The binder covers a patch of β-strands and adjoining loops on an aminomethyltransferase beta-barrel domain-containing protein from Micrococcales. The strands present valine, tryptophan and histidine side chains among polar and charged ones, and one strand leads into a loop rich in lysine and arginine. The binder is an antibody Fv. All structures here are models, and the effects on binding are computed from them rather than measured.

Target sequence: MGTDTKTNTVTIGTAELLGVNVIVGDHARWCGPAPEGEVDVLAQVRAHGEQYRAKAWAQGEDLHVHLSESIRGVAPGQSVVLYDDTRVIGSATISSTDRIKRKRPCPQGRRPFRTSR

Starting Fv: VH: QVQLQQPGAELVKPGASVKLSCKASGYTFTDDAMHWVKQRPGHGLEWIGEIYPEDGETNYNEKIQKKATLTADKSSSTAFMQLSSLTSEDSAVYYCARSGQFGDIDVWGAGTTVTVSS VL: DILLTQSPAILSVSPGERVSFSCRASQSVDIELHWYQQRTNGSPRLLIKYARYPESGIPSRFSGSGSGTDFTLSINSVESEDIANYYCQQDDSRPYTFGSGTKLEIK

Predicted complex (target, then binder):
């Protein structure tokens, strides 16, 4: 389903086809103190260049990022960069990804994926 | 600092109704769902249902005889559960709980103990 | 409805020991399974979401694993504050259901 960094195993296919909404990064670097608790951010994965709404939190040297929508083209080894508005607040190297099921149905004709910065 | 405030106890007579409240603070009330969960001694935790305060959409546990009606008041950031036609089997602790952005239930109230006694 | 079976009903361990809690689903719930701690006279507290992701602020001694039908919560070094009931819960499909619970005791 996703990538498991504990085994250094990369599962290719599902993330490329269906996208991911969970990113775990390692070697987290912060531009100030690491946030306490969960923060609302914009996340950018360099392969895509776009920014996406997410919630993020630190766990030791790991960074957890849960995106509000699924995105494709995410792979271990890429960087994830966190923004507060236009300001970079931290980054990490992607170590694993996953996909969480949506619990509330979306109405037909709902707005497209976020594309703006 | 997200908080769900519930009254501690309600004493009611069989056949009556009770309306339990859950006052939310520390987040935008209309962004998340509110769940209600029943806990009787020896029976574990039982999901009653959920409400989305934004538009009032509800989903109920259909396996259980419908006793609950869920509502929400956006102006006071308060969710309500009305329990009707109470019997001794309705004596329990009732929790309200918020689901987070991805649907996980992450914040719980302290619970209201409902005692149905003749 | 998806039945979640937790075993054993009671775990009795010494401080510092590793302990594991089992939850089995009657059908696949993928990773849509969560773990809660409930201390005596307390509310449930989310520990692990989506089988393996700790909630913010949860001590690092707690971890989760599994997918599909078999799930495990682990505490790698039990502390006295861990005395509680532990419940799994699925939200793969409605109605959402909770497991029967496992009580952790310190001997």
């Amino acid at each position: 389903m996703g990538t498991d960094t504990k085994t250094n195993t990369v599962t290719i296919g599902t993330a490329e086809l269906l996208g991911v909404n969970v990113i775990v990064g390692d070697h987290a670097r912060w531009c100030g103190p690491a946030p306490e608790g969960e923060v609302d951010v914009l996340a950018q994965v360099r392969a895509h260049g776009e920014q996406y709404r997410a919630k993020a939190w630190a766990q030791g040297e790991d960074l957890h990022v849960h995106l509000s929508e699924s995105i494709r083209g995410v792979a271990p080894g890429q960087s994830v960069v966190l923004y507060d508005d236009t300001r970079v607040i931290g980054s990490a190297t992607i170590s694993s990804t996953d996909r969480i099921k949506r619990k509330r149905p979306c109405p037909q004709g709902r707005r497209p994926f976020r594309t703006s910065r | 600092q997200v908080q769900l405030q519930q009254p501690g106890a309600e004493l009611v007579k069989p056949g009556a109704s009770v309306k339990l409240s859950c006052k939310a603070s520390g987040y935008t009330f209309t962004d998340d769902a509110m769940h209600w969960v029943k806990q009787r001694p020896g029976h574990g935790l039982e999901w009653i249902g959920e409400i989305y305060p934004e538009d009032g959409e509800t989903n109920y546990n259909e396996k259980i005889q419908k006793k609950a009606t869920l509502t929400a008041d956006k102006s006071s950031s308060t969710a309500f559960m009305q329990l009707s036609s109470l019997t001794s089997e309705d004596s329990a602790v009732y929790y309200c709980a918020r689901s987070g952005q991805f649907g996980d239930i992450d914040v719980w109230g302290a619970g209201t103990t409902v005692t149905v006694s003749s | 409805d998806i039945l979640l079976t937790q075993s054993p009903a009671i775990l009795s361990v010494s401080p510092g020991e590793r302990v594991s809690f089992s939850c089995r689903a009657s059908q696949s719930v993928d990773i849509e399974l969560h773990w809660y701690q409930q201390r005596t006279n307390g509310s449930p507290r989310l520990l692990i979401k989506y089988a393996r992701y700790p909630e913010s602020g949860i001590p690092s001694r707690f971890s989760g694993s599994g997918s599909g039908t078999d799930f495990t919560l682990s505490i790698n070094s039990v502390e006295s504050e861990d005395i509680a009931n532990y419940y799994c819960q699925q939200d793969d499909s409605r109605p959402y259901t909770f497991g029967s619970g496992t009580k952790l005791e310190i001997k």

Numbering runs sequentially along each chain and follows no antibody convention. Binder residues carry the prefix VH or VL, and unprefixed residues belong to the target. Each design is made from and compared with the parent sequence, meaning the best one so far.

## Design 1: VH Y52W, VL Y53D

Combining VH Y52W with VL Y53D leaves predicted binding about the same, so the starting Fv remains the parent sequence. In CDR-H2, tryptophan lies against Arg104 as tyrosine did. In CDR-L2, VL Tyr53 covers Val22, Val24 and Asp98 and hydrogen-bonds to Asp98, whereas the aspartate bonds to His64 and His66. These bonds, with new contacts from CDR-H3 and CDR-L1, may offset the missing ring.

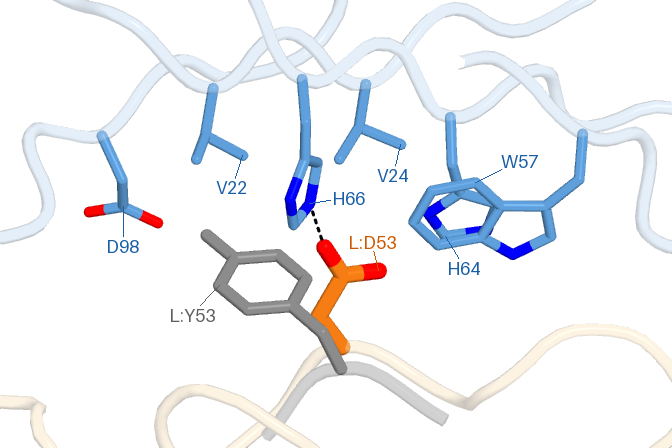
VL Y53D near Val22, Val24, His64, His66 and Asp98, with the old side chain in gray, the new one in orange and target residues in blue. These views use one predicted model apiece and draw its polar contacts as dashes; a bond that most other predictions lack is treated as absent in the text.

## Design 2: VH E54L

VH E54L is predicted to be tolerated without benefit and is not kept. This CDR-H2 glutamate only grazes Arg104, and leucine finds no lasting contact, which suggests that the position contributes little.

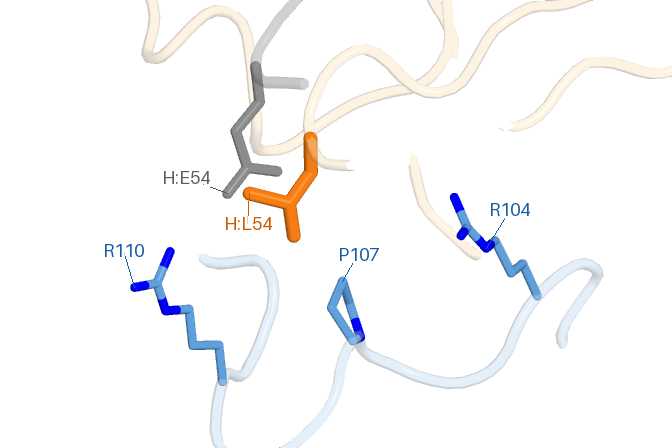
VH E54L with Arg104, Pro107 and Arg110.

## Design 3: VH D55E/E57W, VL I31L

With VH D55E/E57W and VL I31L, the modelled interaction is about as strong as before, and the parent sequence stands. Both CDR-H2 salt bridges to Arg104 disappear and the binder shifts, bringing VH Trp57 against Pro105 and Cys106. VL Leu31 in CDR-L1 stays marginal, like the isoleucine. New packing in the altered pose may compensate for the lost charge pairs.

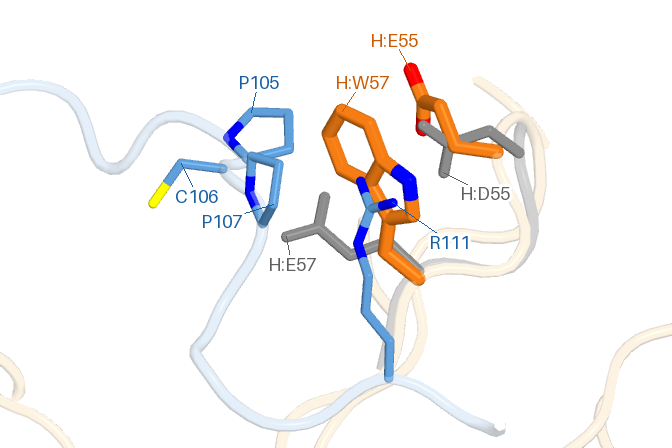
VH D55E/E57W near Pro105, Cys106 and Pro107, with the old binder superimposed on the new pose.

## Design 4: VH D32R/F102L/G103E

VH D32R/F102L/G103E gives a predicted gain and becomes the parent sequence. In CDR-H3, VH Gly103 hardly reaches the target, but glutamate rests against Arg102 and Lys103 and hydrogen-bonds to the Lys103 backbone. An acidic side chain is a plausible match for this basic loop. VH Leu102 keeps the phenylalanine's contact with His66 and trades Leu67 and Ser68 for Asn21 and Ile100.

The gain comes although some VL contacts with Lys101 are lost and VH Arg32 in CDR-H1, replacing an unengaged aspartate, puts positive charge near Lys55. No single substitution can be credited.

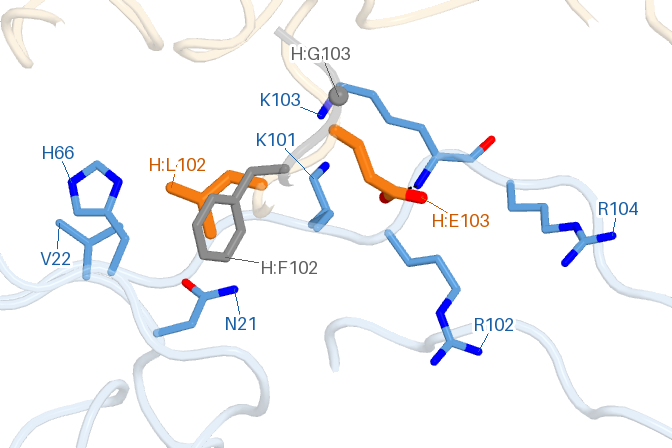
VH F102L/G103E with Asn21, His66, Arg102 and Lys103.

## Design 5: VH D55Q, VL R52S

A large predicted loss follows VH D55Q with VL R52S, and both are discarded. The salt bridges from VH Asp55 to Arg104 and from VL Arg52 in CDR-L2 to Asp98 vanish, and neither neutral replacement holds a contact. Losing these charge pairs probably explains the result, though their shares cannot be separated.

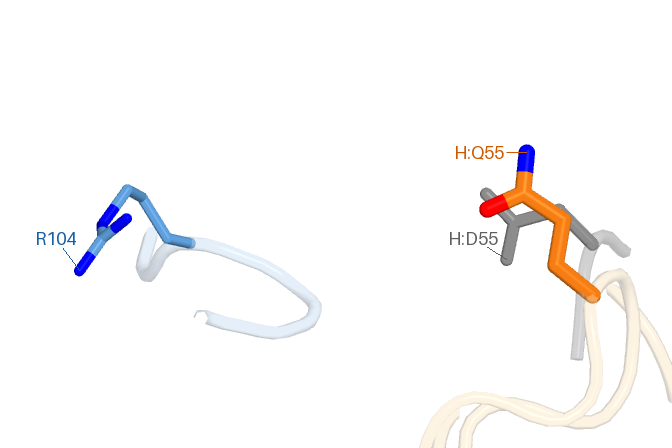
VH D55Q with Arg104.

## Design 6: VH D55S, VL S56I

The design carrying VH D55S and VL S56I is predicted to bind much more weakly and is dropped. Arg104 loses its salt bridges to both VH Asp55 and the unchanged VH Glu57. In CDR-L2, isoleucine touches Gly37, Glu38 and Trp57, but the serine's hydrogen bond to the Glu38 backbone is gone. The added nonpolar contact apparently cannot repay these polar losses.

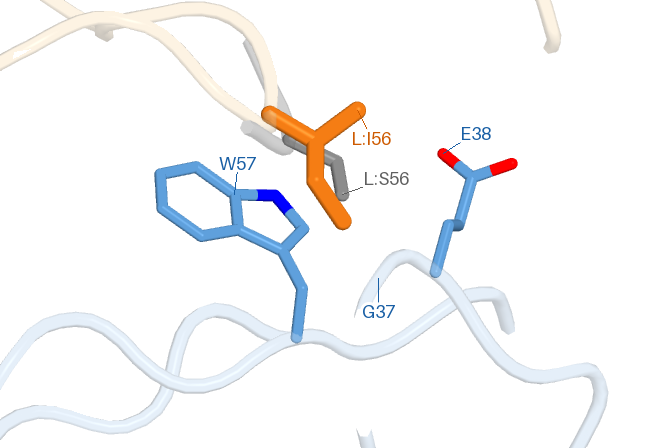
VL S56I beside Gly37, Glu38 and Trp57.

## Design 7: VH R32Y, VL P54L/E55A

VH R32Y with VL P54L/E55A is predicted to weaken binding, so the parent sequence is retained. Two like-charge pairings are removed, VH Arg32 with Lys55 and VL Glu55 with Glu38, which would ordinarily help. However, VH Asp106 now approaches Glu38, and VL Leu54 in CDR-L2 keeps the proline's contact with Gln59 but not with His64. Replacing a rigid proline may also loosen the loop, although the responsible substitution is uncertain.

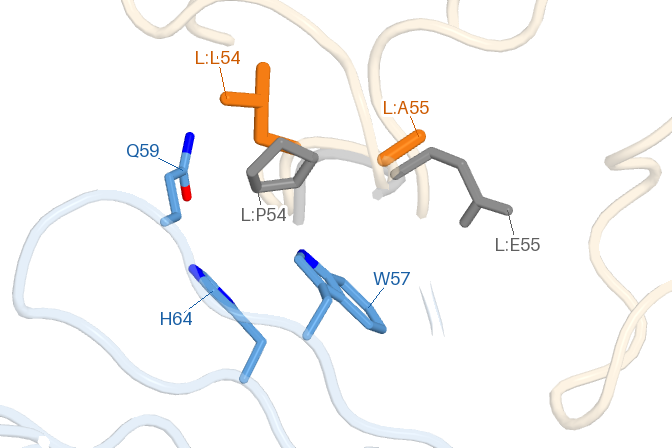
VL P54L/E55A with Trp57, Gln59 and His64.

## Design 8: VH Y52R/E54D, VL D91A

The modelled interaction gets weaker with VH Y52R/E54D and VL D91A, and none is carried forward. VH Arg52 only brushes the basic loop where tyrosine lay against Arg104, and VH Asp54 remains peripheral. In CDR-L3, alanine cannot replace the salt bridge from VL Asp91 to Lys103. The binder shifts and also loses the bridges from VH Asp55 to Arg104 and VL Glu32 to Lys103. A less acidic surface seems a poorer partner for this loop.

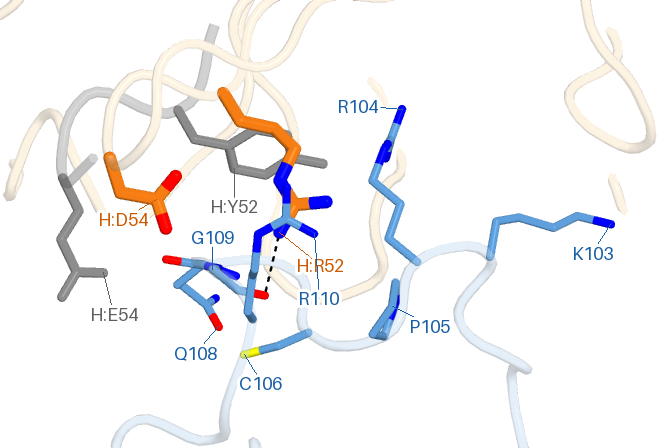
VH Y52R/E54D near Arg104, Pro105, Cys106 and Arg110.

## Design 9: VL K49F

The framework substitution VL K49F is predicted to be damaging and is not kept. Lysine and phenylalanine both rest against His66, so the contacts do not explain the loss.

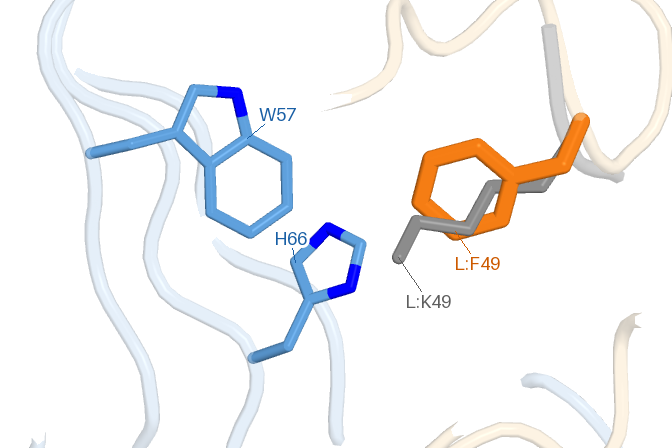
VL K49F with Trp57 and His66.

## Design 10: VH L102N

VH L102N alone causes a large predicted loss, and leucine stays. Asparagine still touches Ile100, but a hydrogen bond to His66 replaces the packing against Asn21 and His66, and neighbouring VH Gln101 leaves Ser68. Since leucine and asparagine are similar in size, the likely cost is burying a polar amide at a CDR-H3 site better suited to nonpolar side chains.

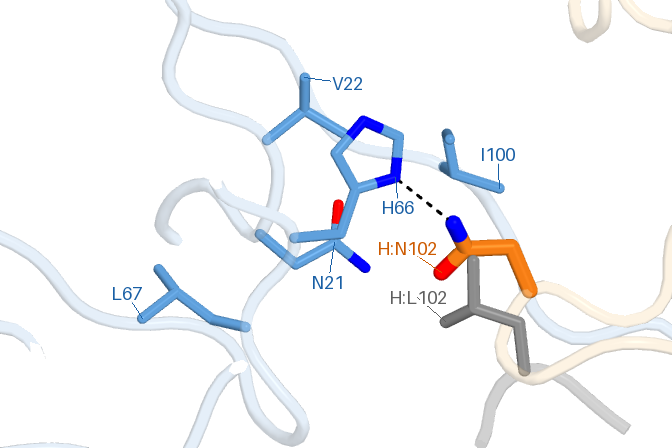
VH L102N among Asn21, His66 and Ile100.

## Design 11: VH Q101I, VL I31K

Together, VH Q101I and VL I31K are predicted to strengthen binding, and both enter the parent sequence. In CDR-H3, isoleucine gives up the glutamine's hydrogen bond to the His66 backbone but extends packing from Lys55, Leu67 and Ser68 to Ala54 and His66. In CDR-L1, a barely engaged isoleucine becomes a lysine that forms a salt bridge with Asp98, bonds to the Arg99 backbone and lies along Ile100. Its long, positively tipped side chain appears to suit an acid beside a nonpolar residue. Either substitution, or both, may supply the gain.

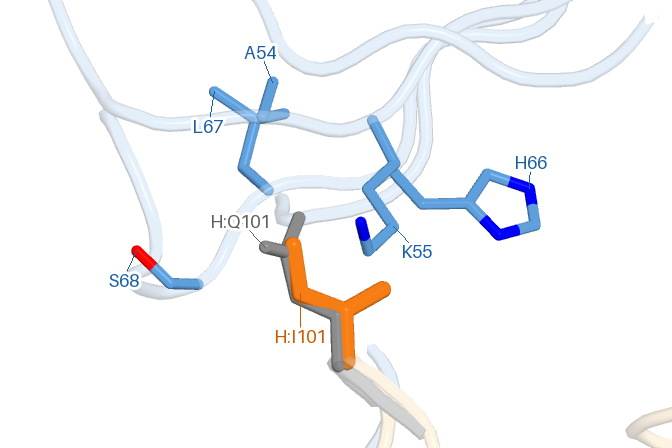
VH Q101I with Ala54, Lys55, His66, Leu67 and Ser68.

## Design 12: VH R32A, VL Y50L/D91E

VH R32A with VL Y50L/D91E is predicted to be strongly damaging and is set aside. In CDR-L2, leucine preserves the tyrosine's contact with Ile100 but cannot hydrogen-bond to Lys103. VL Lys31 also loses its bond to Arg99. VL Glu91 retains the Lys103 salt bridge, while VH Ala32 removes a like charge near Lys55 and skims Pro112 and Phe113. The missing hydrogen bonds may contribute, but the contacts only partly explain so large a loss.

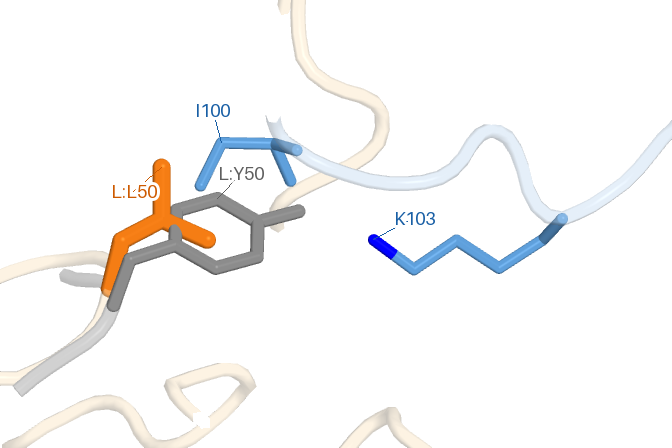
VL Y50L with Ile100 and Lys103.

## Design 13: VH D55E, VL D91L

Pairing VH D55E with VL D91L yields a predicted loss, leaving the parent sequence unchanged. VH Glu55 keeps the salt bridge to Arg104 and adds one to Arg110. VL Leu91, by contrast, scarcely meets Lys103, so the loss of the aspartate's salt bridge there is the more likely cause.

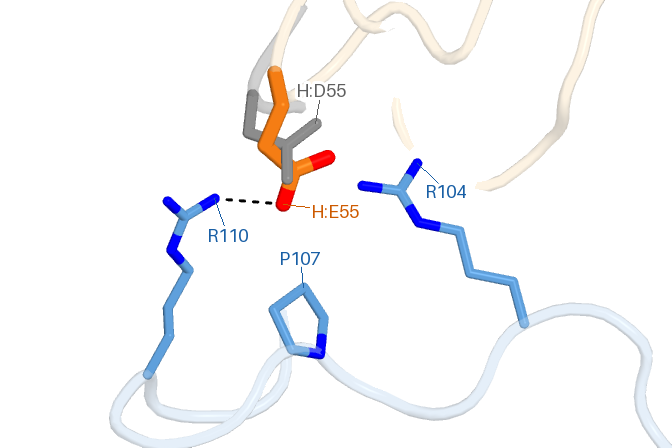
VH D55E with Arg104, Pro107 and Arg110.

## Design 14: VL E55A

With VL E55A alone, the Fv is predicted to bind more tightly and becomes the parent sequence. The CDR-L2 glutamate sits close to Glu38, whereas alanine is uncharged and only grazes Trp57. Nearby, VL Tyr53 gains contact with Val24, and VL Pro54 meets Gln59 and forms a backbone hydrogen bond to Trp57. Relieving repulsion probably lets the loop settle. The loss in design 7, which includes this substitution, may therefore reflect its companions or the earlier parent sequence.

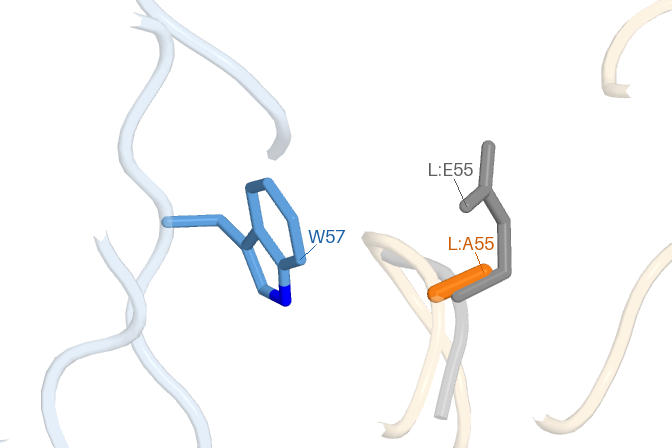
VL E55A beside Trp57.

## Design 15: VL Y53H

VL Y53H is predicted to be neutral and is not adopted. Histidine keeps the tyrosine's contact with Val22 and its packing and hydrogen bond with Asp98, but no longer covers Val24. A salt bridge from VL Arg52 to Asp98 appears, perhaps balancing the lost contacts of VL Lys31 with Ile100 and VL Pro54 with Trp57.

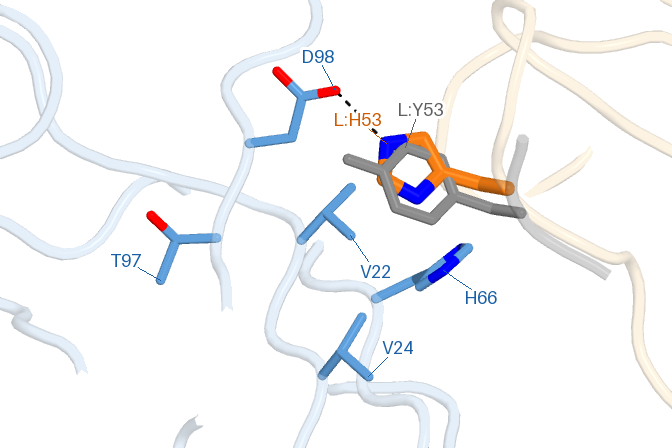
VL Y53H with Val22, Val24 and Asp98.

## The resulting interface

Design 14 is the best overall, with a large predicted gain over the starting Fv and a confidently modelled interface. It carries VH D32R/Q101I/F102L/G103E and VL I31K/E55A.

Final Fv: VH: QVQLQQPGAELVKPGASVKLSCKASGYTFTDRAMHWVKQRPGHGLEWIGEIYPEDGETNYNEKIQKKATLTADKSSSTAFMQLSSLTSEDSAVYYCARSGILEDIDVWGAGTTVTVSS VL: DILLTQSPAILSVSPGERVSFSCRASQSVDKELHWYQQRTNGSPRLLIKYARYPASGIPSRFSGSGSGTDFTLSINSVESEDIANYYCQQDDSRPYTFGSGTKLEIK

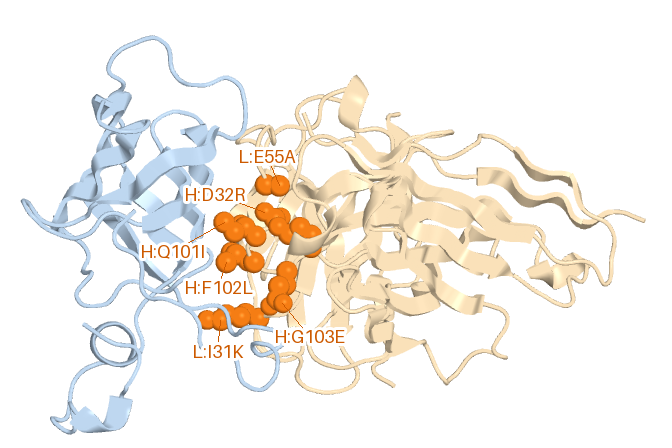
The final complex, with the target in pale blue, the binder in pale orange and side chains that differ from the start as orange spheres.

The predictions favor acidic side chains around the target's basic loop: VH Asp55 and VH Glu57 at Arg104, and VH Glu103, VL Glu32 and VL Asp91 at Lys103, supported by VH Tyr52 and VL Tyr50. This evidence comes from combined substitutions. Every design replacing VL Asp91 fares worse, even with glutamate, and losing the Arg104 bridges is tolerated only in a shifted pose with new packing.

Around His66, the models favor nonpolar CDR-H3 residues, VH Ile101 and especially VH Leu102, while framework VL Lys49 is preferred to phenylalanine. The acidic sites call for different charges, with a positive VL Lys31 at Asp98 and a small, neutral VL Ala55 in place of the acid near Glu38. VH position 54 and VL position 53 appear more permissive. The predictions argue against a polar residue at VH position 102, negative charge beside Glu38, and removing the polar partners of Lys103 and Arg104 without compensation.